# Design review: a nanobody against a phage tail assembly chaperone

The target was the phage tail assembly chaperone protein (E, or 41 or 14) from Hyphomicrobiales.

Target sequence: MTKKATTANVILDYPFEHDGREISSLSFRRMRAGDTLIGEKYSNEEQAGFALLAVLAGVDLEVIERLDVEDLEKATRGAAPLMGKQGVLTLKQLDARDEYLTE

Starting nanobody (VHH), numbered sequentially along the chain: QVQLQESGGGLVQPGGSLRLSCAASGSISSFSRVGWYRQAPGKQRELVAAISFLGSTNYADSVKGRFTISRDNAKNTVYLQMNSLKPEDTAVYYCTAINIVSMKVYWGQGTQVTVSS

Predicted starting complex, target first:
Amino acid sequence: MTKKATTANVILDYPFEHDGREISSLSFRRMRAGDTLIGEKYSNEEQAGFALLAVLAGVDLEVIERLDVEDLEKATRGAAPLMGKQGVLTLKQLDARDEYLTE
Amino acid sequence: QVQLQESGGGLVQPGGSLRLSCAASGSISSFSRVGWYRQAPGKQRELVAAISFLGSTNYADSVKGRFTISRDNAKNTVYLQMNSLKPEDTAVYYCTAINIVSMKVYWGQGTQVTVSS
Repeated sequence: MTKKATTANVILDYPFEHDGREISSLSFRRMRAGDTLIGEKYSNEEQAGFALLAVLAGVDLEVIERLDVEDLEKATRGAAPLMGKQGVLTLKQLDARDEYLTE
Repeated sequence: QVQLQESGGGLVQPGGSLRLSCAASGSISSFSRVGWYRQAPGKQRELVAAISFLGSTNYADSVKGRFTISRDNAKNTVYLQMNSLKPEDTAVYYCTAINIVSMKVYWGQGTQVTVSS
């Protein structure tokens, strides 16, 4: 029986200080139905995505905005399975070193 | 909402060239990975080429040196220049965009490329 992850911890390659603390990792929780309402506050898909990551990680939006771009992708990859079946499928496409899409 | 529409496909002789275009109806996110996949009859859909928002490219081994992907963000358009075409390049070519922040995937309807004498 395969158990779905309930959290994901992402270690940053490029830590930074925020409000006097070193940010070196992010821990994400599973997305809930109410979290989908975050996107309604933004017309910009990127801003909505940043806000979603911030909510799932329990951090200020500014923390997500200050991530190195490689850590942003790492965080998104780590959180994707927590966003449901579609997140897992999209993750496979982002890993497109594969010659073929899997079903 | 983004809609992708491919153009530029057709019939070409071996050794010939084609340029595919993929026009977006809305703004492609600046954090999008954009790419081309193809599917030949009886085969699974495969990656051909991808380009990051910063211009970094990735190609399938089978097309390296022959195909070039590029993007024009001001025109919301992605291009695939296909040179030295071979019969094995025959497929339906699909444009795709993946927003790396929202994890949303957009696909075009596809355009046929046929390489035959």

All structures and binding effects described here came from computation, not from experiment.

## 1. p.Arg33Asp

With p.Arg33Asp in CDR1, the candidate scored above the starting design and became the template. The arginine had rested against target Leu94. Aspartate kept that contact and added a backbone hydrogen bond with target Arg97, while the pose shifted to bring binder Leu47 and Ala50 against Arg97 too. Removing a positive charge near that arginine probably outweighed placing a negative one near target Glu73.

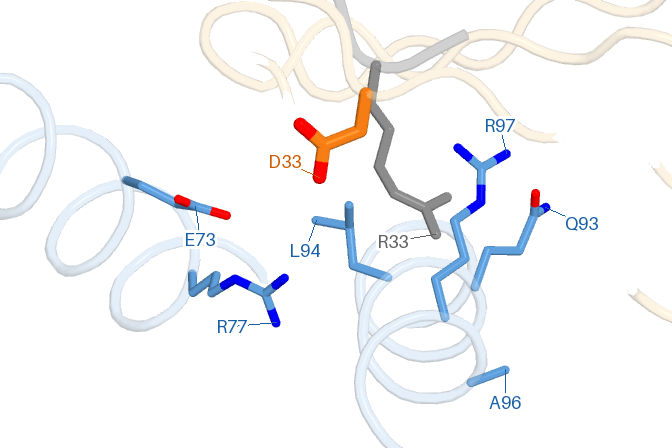
The p.Arg33Asp site, with the old side chain gray, the new one orange, and target residues including Glu73, Leu94 and Arg97 blue. Each close-up shows one of several predicted models, with close polar atoms joined by dashes; the description keeps to bonds found in a majority of the models.

## 2. p.Asn58Ser

Predicted affinity was essentially unchanged by p.Asn58Ser in CDR2, so the template stayed. Serine gave up the asparagine's hydrogen bond to the backbone of target Arg97 but still lay against target Tyr100 and Leu101. That bond apparently contributed little.

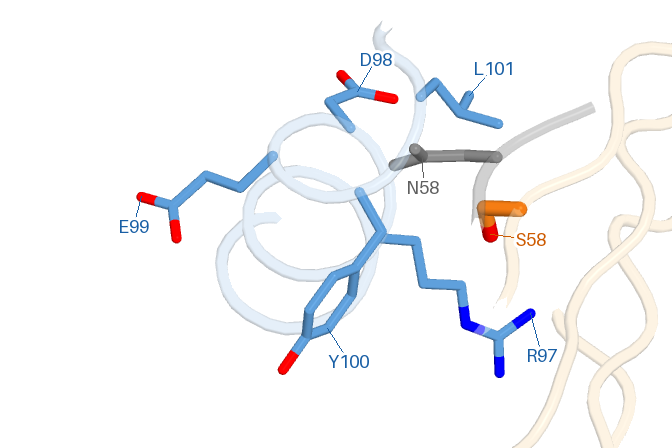
The p.Asn58Ser site with target Arg97, Tyr100 and Leu101.

## 3. p.Val101Asn

The CDR3 mutation p.Val101Asn was predicted to bind more weakly and was dropped. Valine had fitted against target Glu46, Gly49 and Phe50, whereas asparagine reached only the latter two. Binder Asn99 and Ser102 also lost their hydrogen bonds to target Glu46 and Glu45. A polar side chain likely suited the surface around Phe50 poorly.

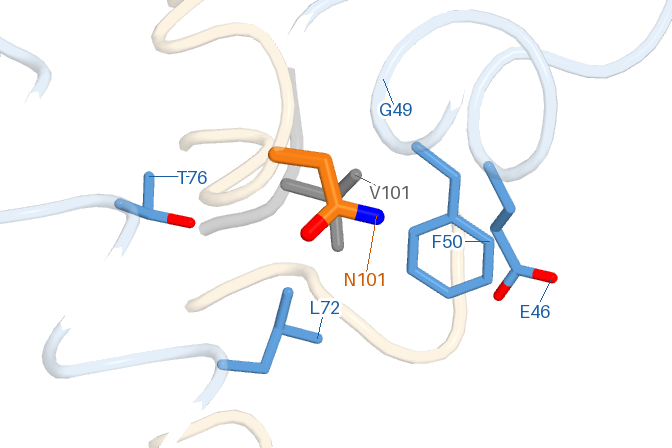
The p.Val101Asn site with target Glu46, Gly49 and Phe50.

## 4. p.Ser32Tyr + p.Val34Leu + p.Val105Thr

This candidate scored below the template and was set aside. In CDR1, Ser32 had made no lasting contact and Val34 had only grazed target Arg97; in CDR3, Val105 had lain against target Thr90 and Gln93. The candidate could not be placed reliably on the target, so contacts offered no explanation.

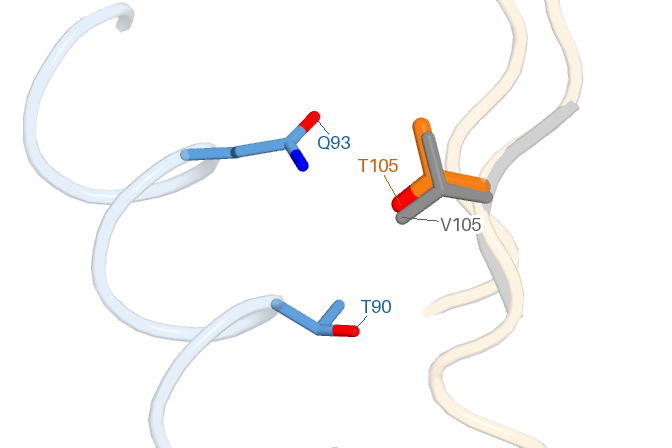
The p.Val105Thr site with target Thr90 and Gln93, the variant overlaid on the earlier design's pose.

## 5. p.Phe31Arg + p.Leu54Phe + p.Val105Ile

Predicted affinity decreased sharply with this combination, and it was discarded. Binder Phe31 had covered target Glu46 and Leu72, Leu54 had met target Val69, and Val105 had met Thr90 and Gln93. No dependable pose emerged. A charge beside Leu72 or extra bulk at Val69 could have been costly, but neither was tested alone.

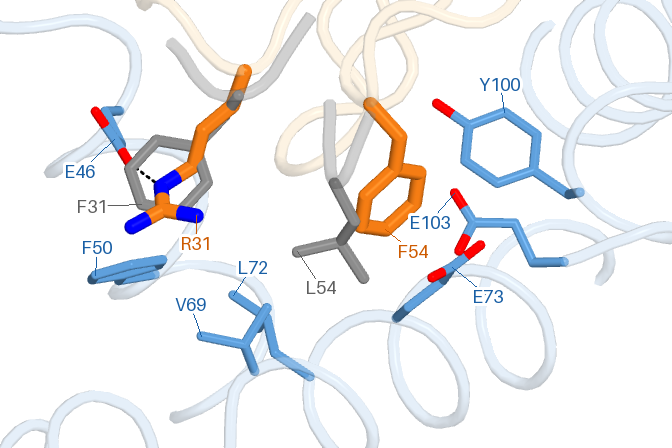
The p.Phe31Arg and p.Leu54Phe sites with target Glu46, Val69 and Leu72.

## 6. p.Phe53Pro

The p.Phe53Pro candidate was expected to be a weaker binder and was not kept. The CDR2 phenylalanine had leaned on target Val69 and Glu73, while proline held no consistent contact. Although binder Asp33 no longer sat near the like charge of Glu73, that relief apparently did not repay the lost aromatic surface.

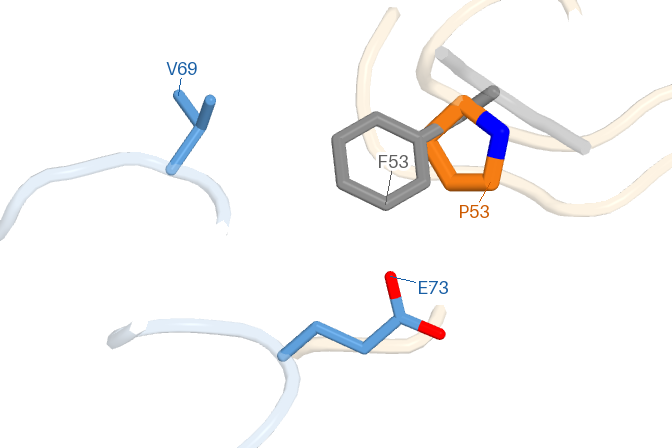
The p.Phe53Pro site with target Val69 and Glu73.

## 7. p.Ile100Gly

With p.Ile100Gly, the candidate scored far below the template, which stood. This CDR3 isoleucine had nestled against target Glu73 and Leu94, with a backbone hydrogen bond to Thr76. The glycine version had no reliable pose, plausibly because it both removed a hydrophobic anchor and made the loop more flexible.

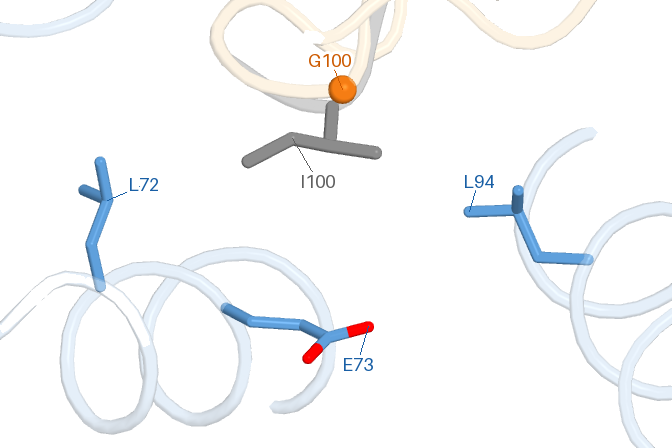
The p.Ile100Gly site with target Leu72, Glu73 and Leu94.

## 8. p.Phe53Lys + p.Val101Asn

This pair was predicted to bind much more weakly and was rejected. It replaced the binder's hydrophobic contacts at target Val69 and Phe50 together, and the resulting placement was uncertain. Because p.Val101Asn alone had cost less, lysine at 53 probably added to the damage, even with target Glu73 nearby.

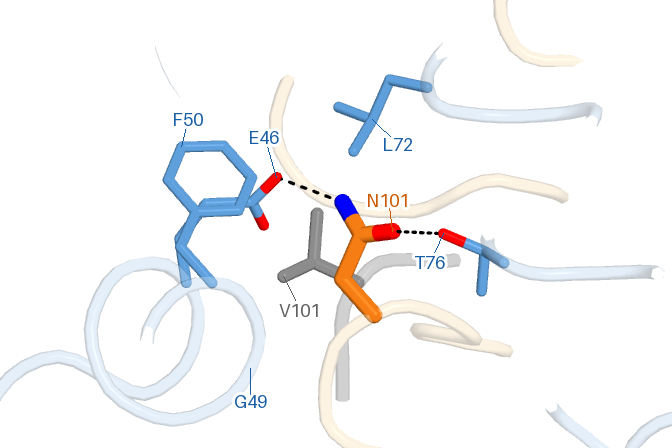
The p.Val101Asn site with target Glu46, Gly49 and Phe50.

## 9. p.Asp33Lys + p.Val34Met

A large decrease in predicted affinity followed these CDR1 mutations, and neither was retained. Binder Asp33 had contacted target Leu94 and Arg97, which Val34 only skimmed. The new complex could not be modelled with confidence. Restoring a positive charge near Arg97 was a plausible cause, consistent with candidate 1, though the methionine may have contributed.

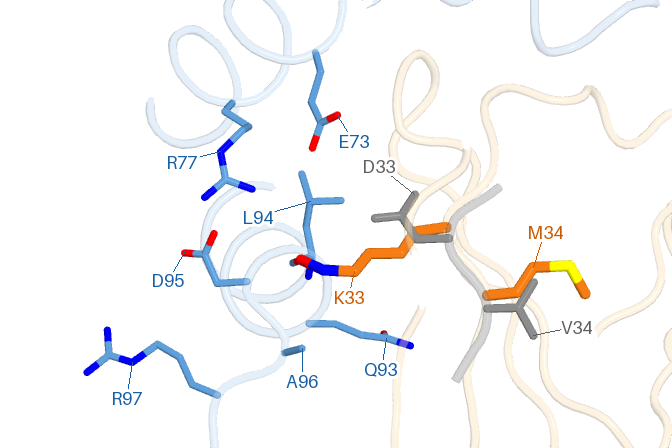
The p.Asp33Lys and p.Val34Met sites with target Glu73, Leu94 and Arg97.

## 10. p.Thr96Gln

Predicted affinity increased with p.Thr96Gln, making this candidate the template. At the base of CDR3, threonine had scarcely reached target Arg97. The longer glutamine hydrogen-bonded to both Gln93 and Arg97 on the target helix. Those bonds seemingly outweighed the lost contacts of binder Ala50 with Arg97 and binder Ile98 with Gln93.

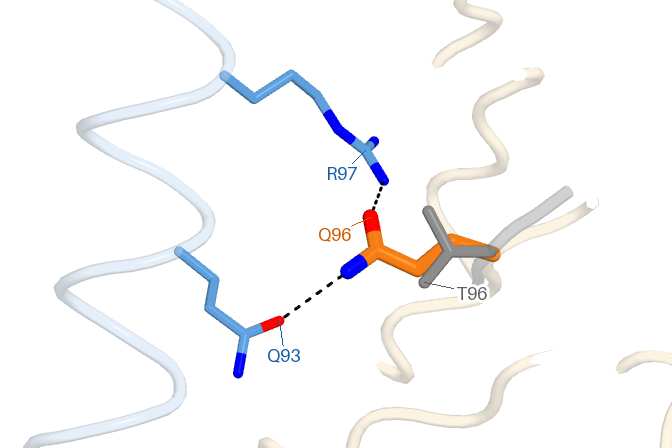
The p.Thr96Gln site with target Gln93 and Arg97.

## 11. p.Val34Gln + p.Gly35Leu + p.Val101Ser

The candidate carrying these mutations was expected to be a weaker binder, leaving the template in place. Binder Gln34 made no persistent contact, while Leu35 pressed on target Arg97, which glycine had hardly touched. Binder Asp33 gained a salt bridge to Arg97, but Gln96 lost its hydrogen bond there. Ser101, like the earlier asparagine, lost contact with target Glu46, again suggesting a preference for valine without isolating it.

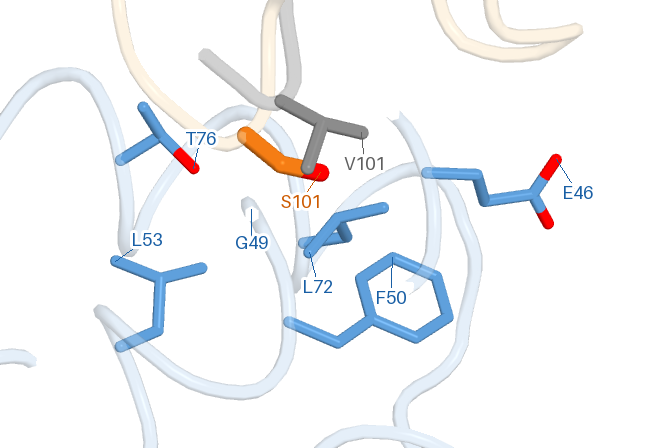
The p.Val101Ser site with target Glu46, Gly49 and Phe50.

## 12. p.Phe31His + p.Tyr59Lys + p.Val105Gln

These mutations together scored below the template and were not carried forward. Each added hydrogen bonding: binder His31 to target Glu46, Lys59 through the backbone to Thr102, and Gln105 to Thr90. However, histidine lost the phenylalanine's contact with target Leu72, and binder Asn99 lost its bond to Glu46. The new polar contacts, which must compete with water, perhaps could not offset those losses.

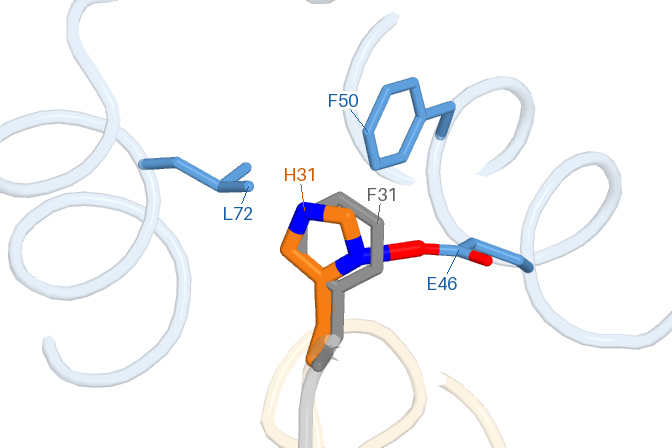
The p.Phe31His site with target Glu46, Phe50 and Leu72.

## 13. p.Asn58Ser + p.Val105Tyr

This candidate was predicted to bind more tightly and took over as the template. Binder Val105 had by then contacted only target Thr90, whereas tyrosine spanned Thr90 and Gln93. Ser58 kept its contact with target Leu101 and added Thr102, to which binder Tyr59 and Lys64 now hydrogen-bonded. The serine's earlier neutrality pointed toward the tyrosine, but that test had used a different template.

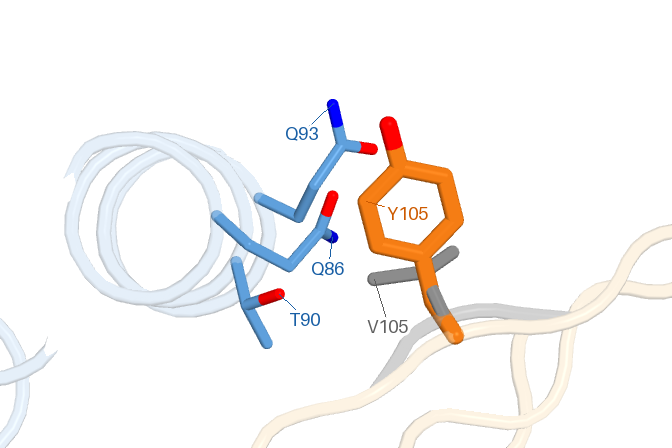
The p.Val105Tyr site with target Gln86, Thr90 and Gln93.

## 14. p.Ser32Gln + p.Gly35Thr + p.Ile98Val

With this combination, predicted affinity increased, and all three mutations entered the template. Binder position 32 stayed clear of the target, and 35 remained at the fringe of target Arg97. Val98 kept the isoleucine's contact with target Leu94 and exchanged Arg97 for Thr90. Binder Asp33 traded its Leu94 contact and backbone bond for a salt bridge with Arg97. That pairing may have helped, but no single mutation could be credited.

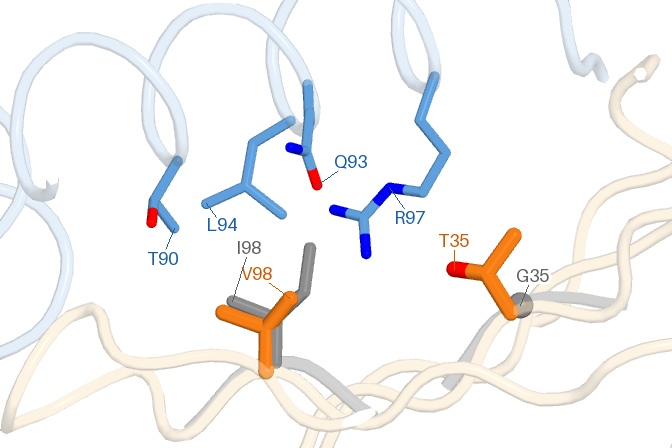
The p.Ile98Val and p.Gly35Thr sites with target Thr90, Leu94 and Arg97.

## 15. p.Asp33His + p.Met103Thr + p.Tyr105Leu

The candidate with these changes scored far below the template and was dropped. Binder His33 hydrogen-bonded to target Glu73 but gave up the salt bridge with Arg97. Met103 had filled a largely hydrophobic site formed by target Thr76, Ala80, Thr90, Leu91 and Leu94; threonine retained only Thr90. Leu105 kept target Gln93 but lost Thr90. Emptying the methionine's site was a likely contributor, though it was not tested separately.

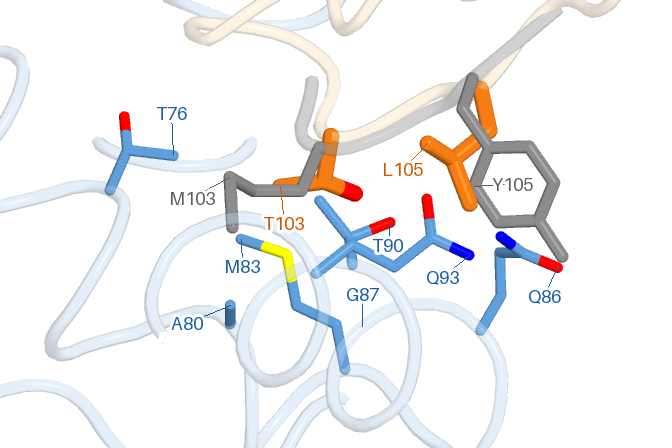
The p.Met103Thr and p.Tyr105Leu sites with target Thr76, Ala80, Thr90 and Gln93.

## 16. p.Gln96Thr + p.Ile100Phe

This pair was expected to be a much weaker binder, and the template was retained. Reverting binder position 96 removed the hydrogen bond to target Gln93. Phe100 touched more of the target than isoleucine had, adding side-chain contact with Thr76, Arg77 and Leu94, but lost the backbone bond to Thr76. Binder Ser29 and Phe53 also let go of target Glu46 and Val69, suggesting a disturbed fit.

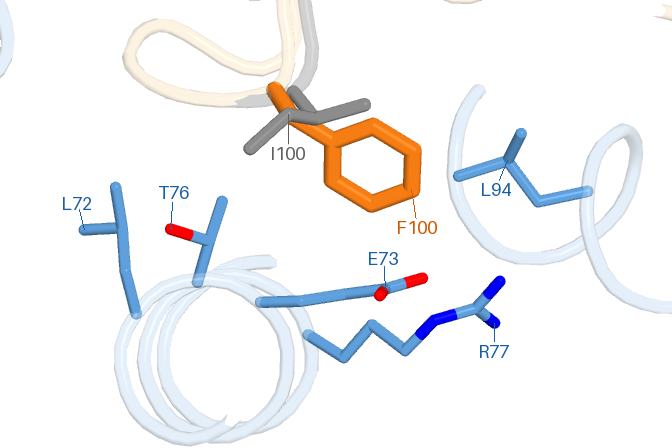
The p.Ile100Phe site with target Glu73, Thr76, Arg77 and Leu94.

## 17. p.Thr57Asn + p.Ile100Phe

Predicted affinity decreased with these mutations, so neither was kept. Binder position 57 only brushed target Glu103 before and after. Phe100 made the same broad contacts as in candidate 16 and kept the backbone bond to target Thr76, so the contacts did not readily explain the loss; the ring may have been too bulky. The milder decline with Gln96 present fitted the benefit seen in candidate 10.

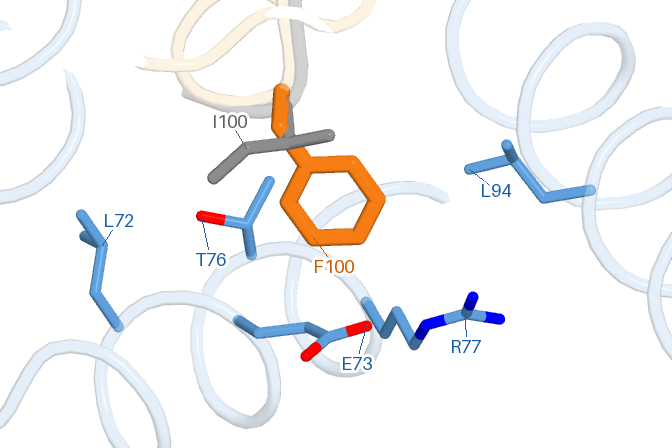
The p.Ile100Phe site with target Leu72, Glu73, Thr76, Arg77 and Leu94.

## 18. p.Ser29Ala + p.Ser52Thr

The candidate combining these mutations was predicted to bind more tightly and became the template. Alanine gave up the hydrogen bond from binder Ser29 to target Glu46, but the backbones of binder Ser30 and Phe31 bonded to that glutamate instead. In CDR2, Thr52 came just within reach of target Arg97. A closer seating of CDR1 was a plausible explanation, although the mutations were not separated.

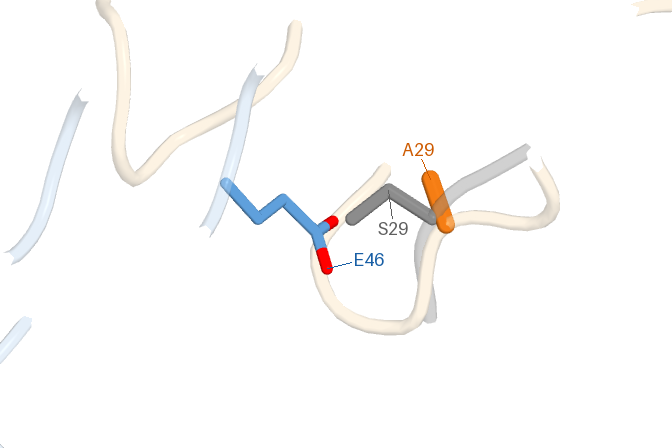
The p.Ser29Ala site with target Glu46.

## The resulting design

Candidate 18 was the best overall, scoring far above the starting design with a confidently predicted interface. It carried p.Ser29Ala + p.Ser32Gln + p.Arg33Asp + p.Gly35Thr + p.Ser52Thr + p.Asn58Ser + p.Thr96Gln + p.Ile98Val + p.Val105Tyr.

Final sequence: QVQLQESGGGLVQPGGSLRLSCAASGSIASFQDVTWYRQAPGKQRELVAAITFLGSTSYADSVKGRFTISRDNAKNTVYLQMNSLKPEDTAVYYCQAVNIVSMKYYWGQGTQVTVSS

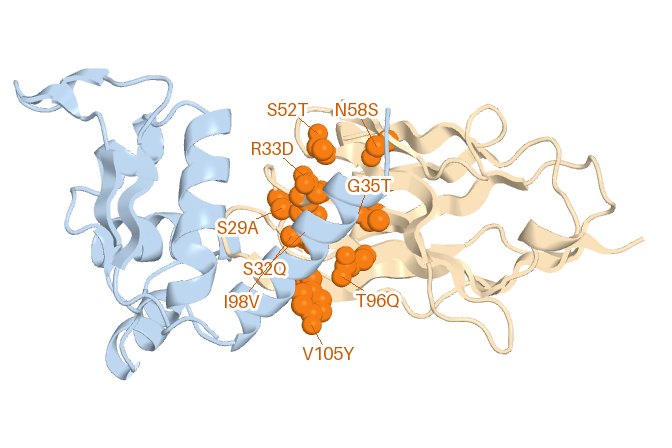
The final complex, with the target pale blue, the binder pale orange, and side chains that differ from the start as orange spheres.

## What the predictions favored

The predictions favored a hydrophobic CDR3 against the target's helices: binder Ile100 at target Glu73 and Thr76, Val101 at Gly49 and Phe50, and Met103 among Ala80, Leu91 and Leu94. Aromatic side chains flanked it, with binder Phe31 at target Phe50 and Leu72, Phe53 at Val69, and Tyr105 across Thr90 and Gln93. Support for positions 31, 103 and 105 came only from combined mutations.

Among polar contacts, the clearest preferences were aspartate at binder position 33, facing target Arg97, and glutamine at 96, reaching Gln93. Target Glu45 and Glu46 accepted hydrogen bonds from the CDR1 backbone and binder Asn99, Ser102 and Tyr106. Binder Leu47 and the stretch from 58 to 64 held the target's C-terminal end, with serine tolerated at 58.

The predictions disfavored a positive charge at binder position 33, proline or lysine at 53, glycine and probably phenylalanine at 100, and polar residues at 101. Extra hydrogen bonds did not rescue candidates that gave up hydrophobic contacts.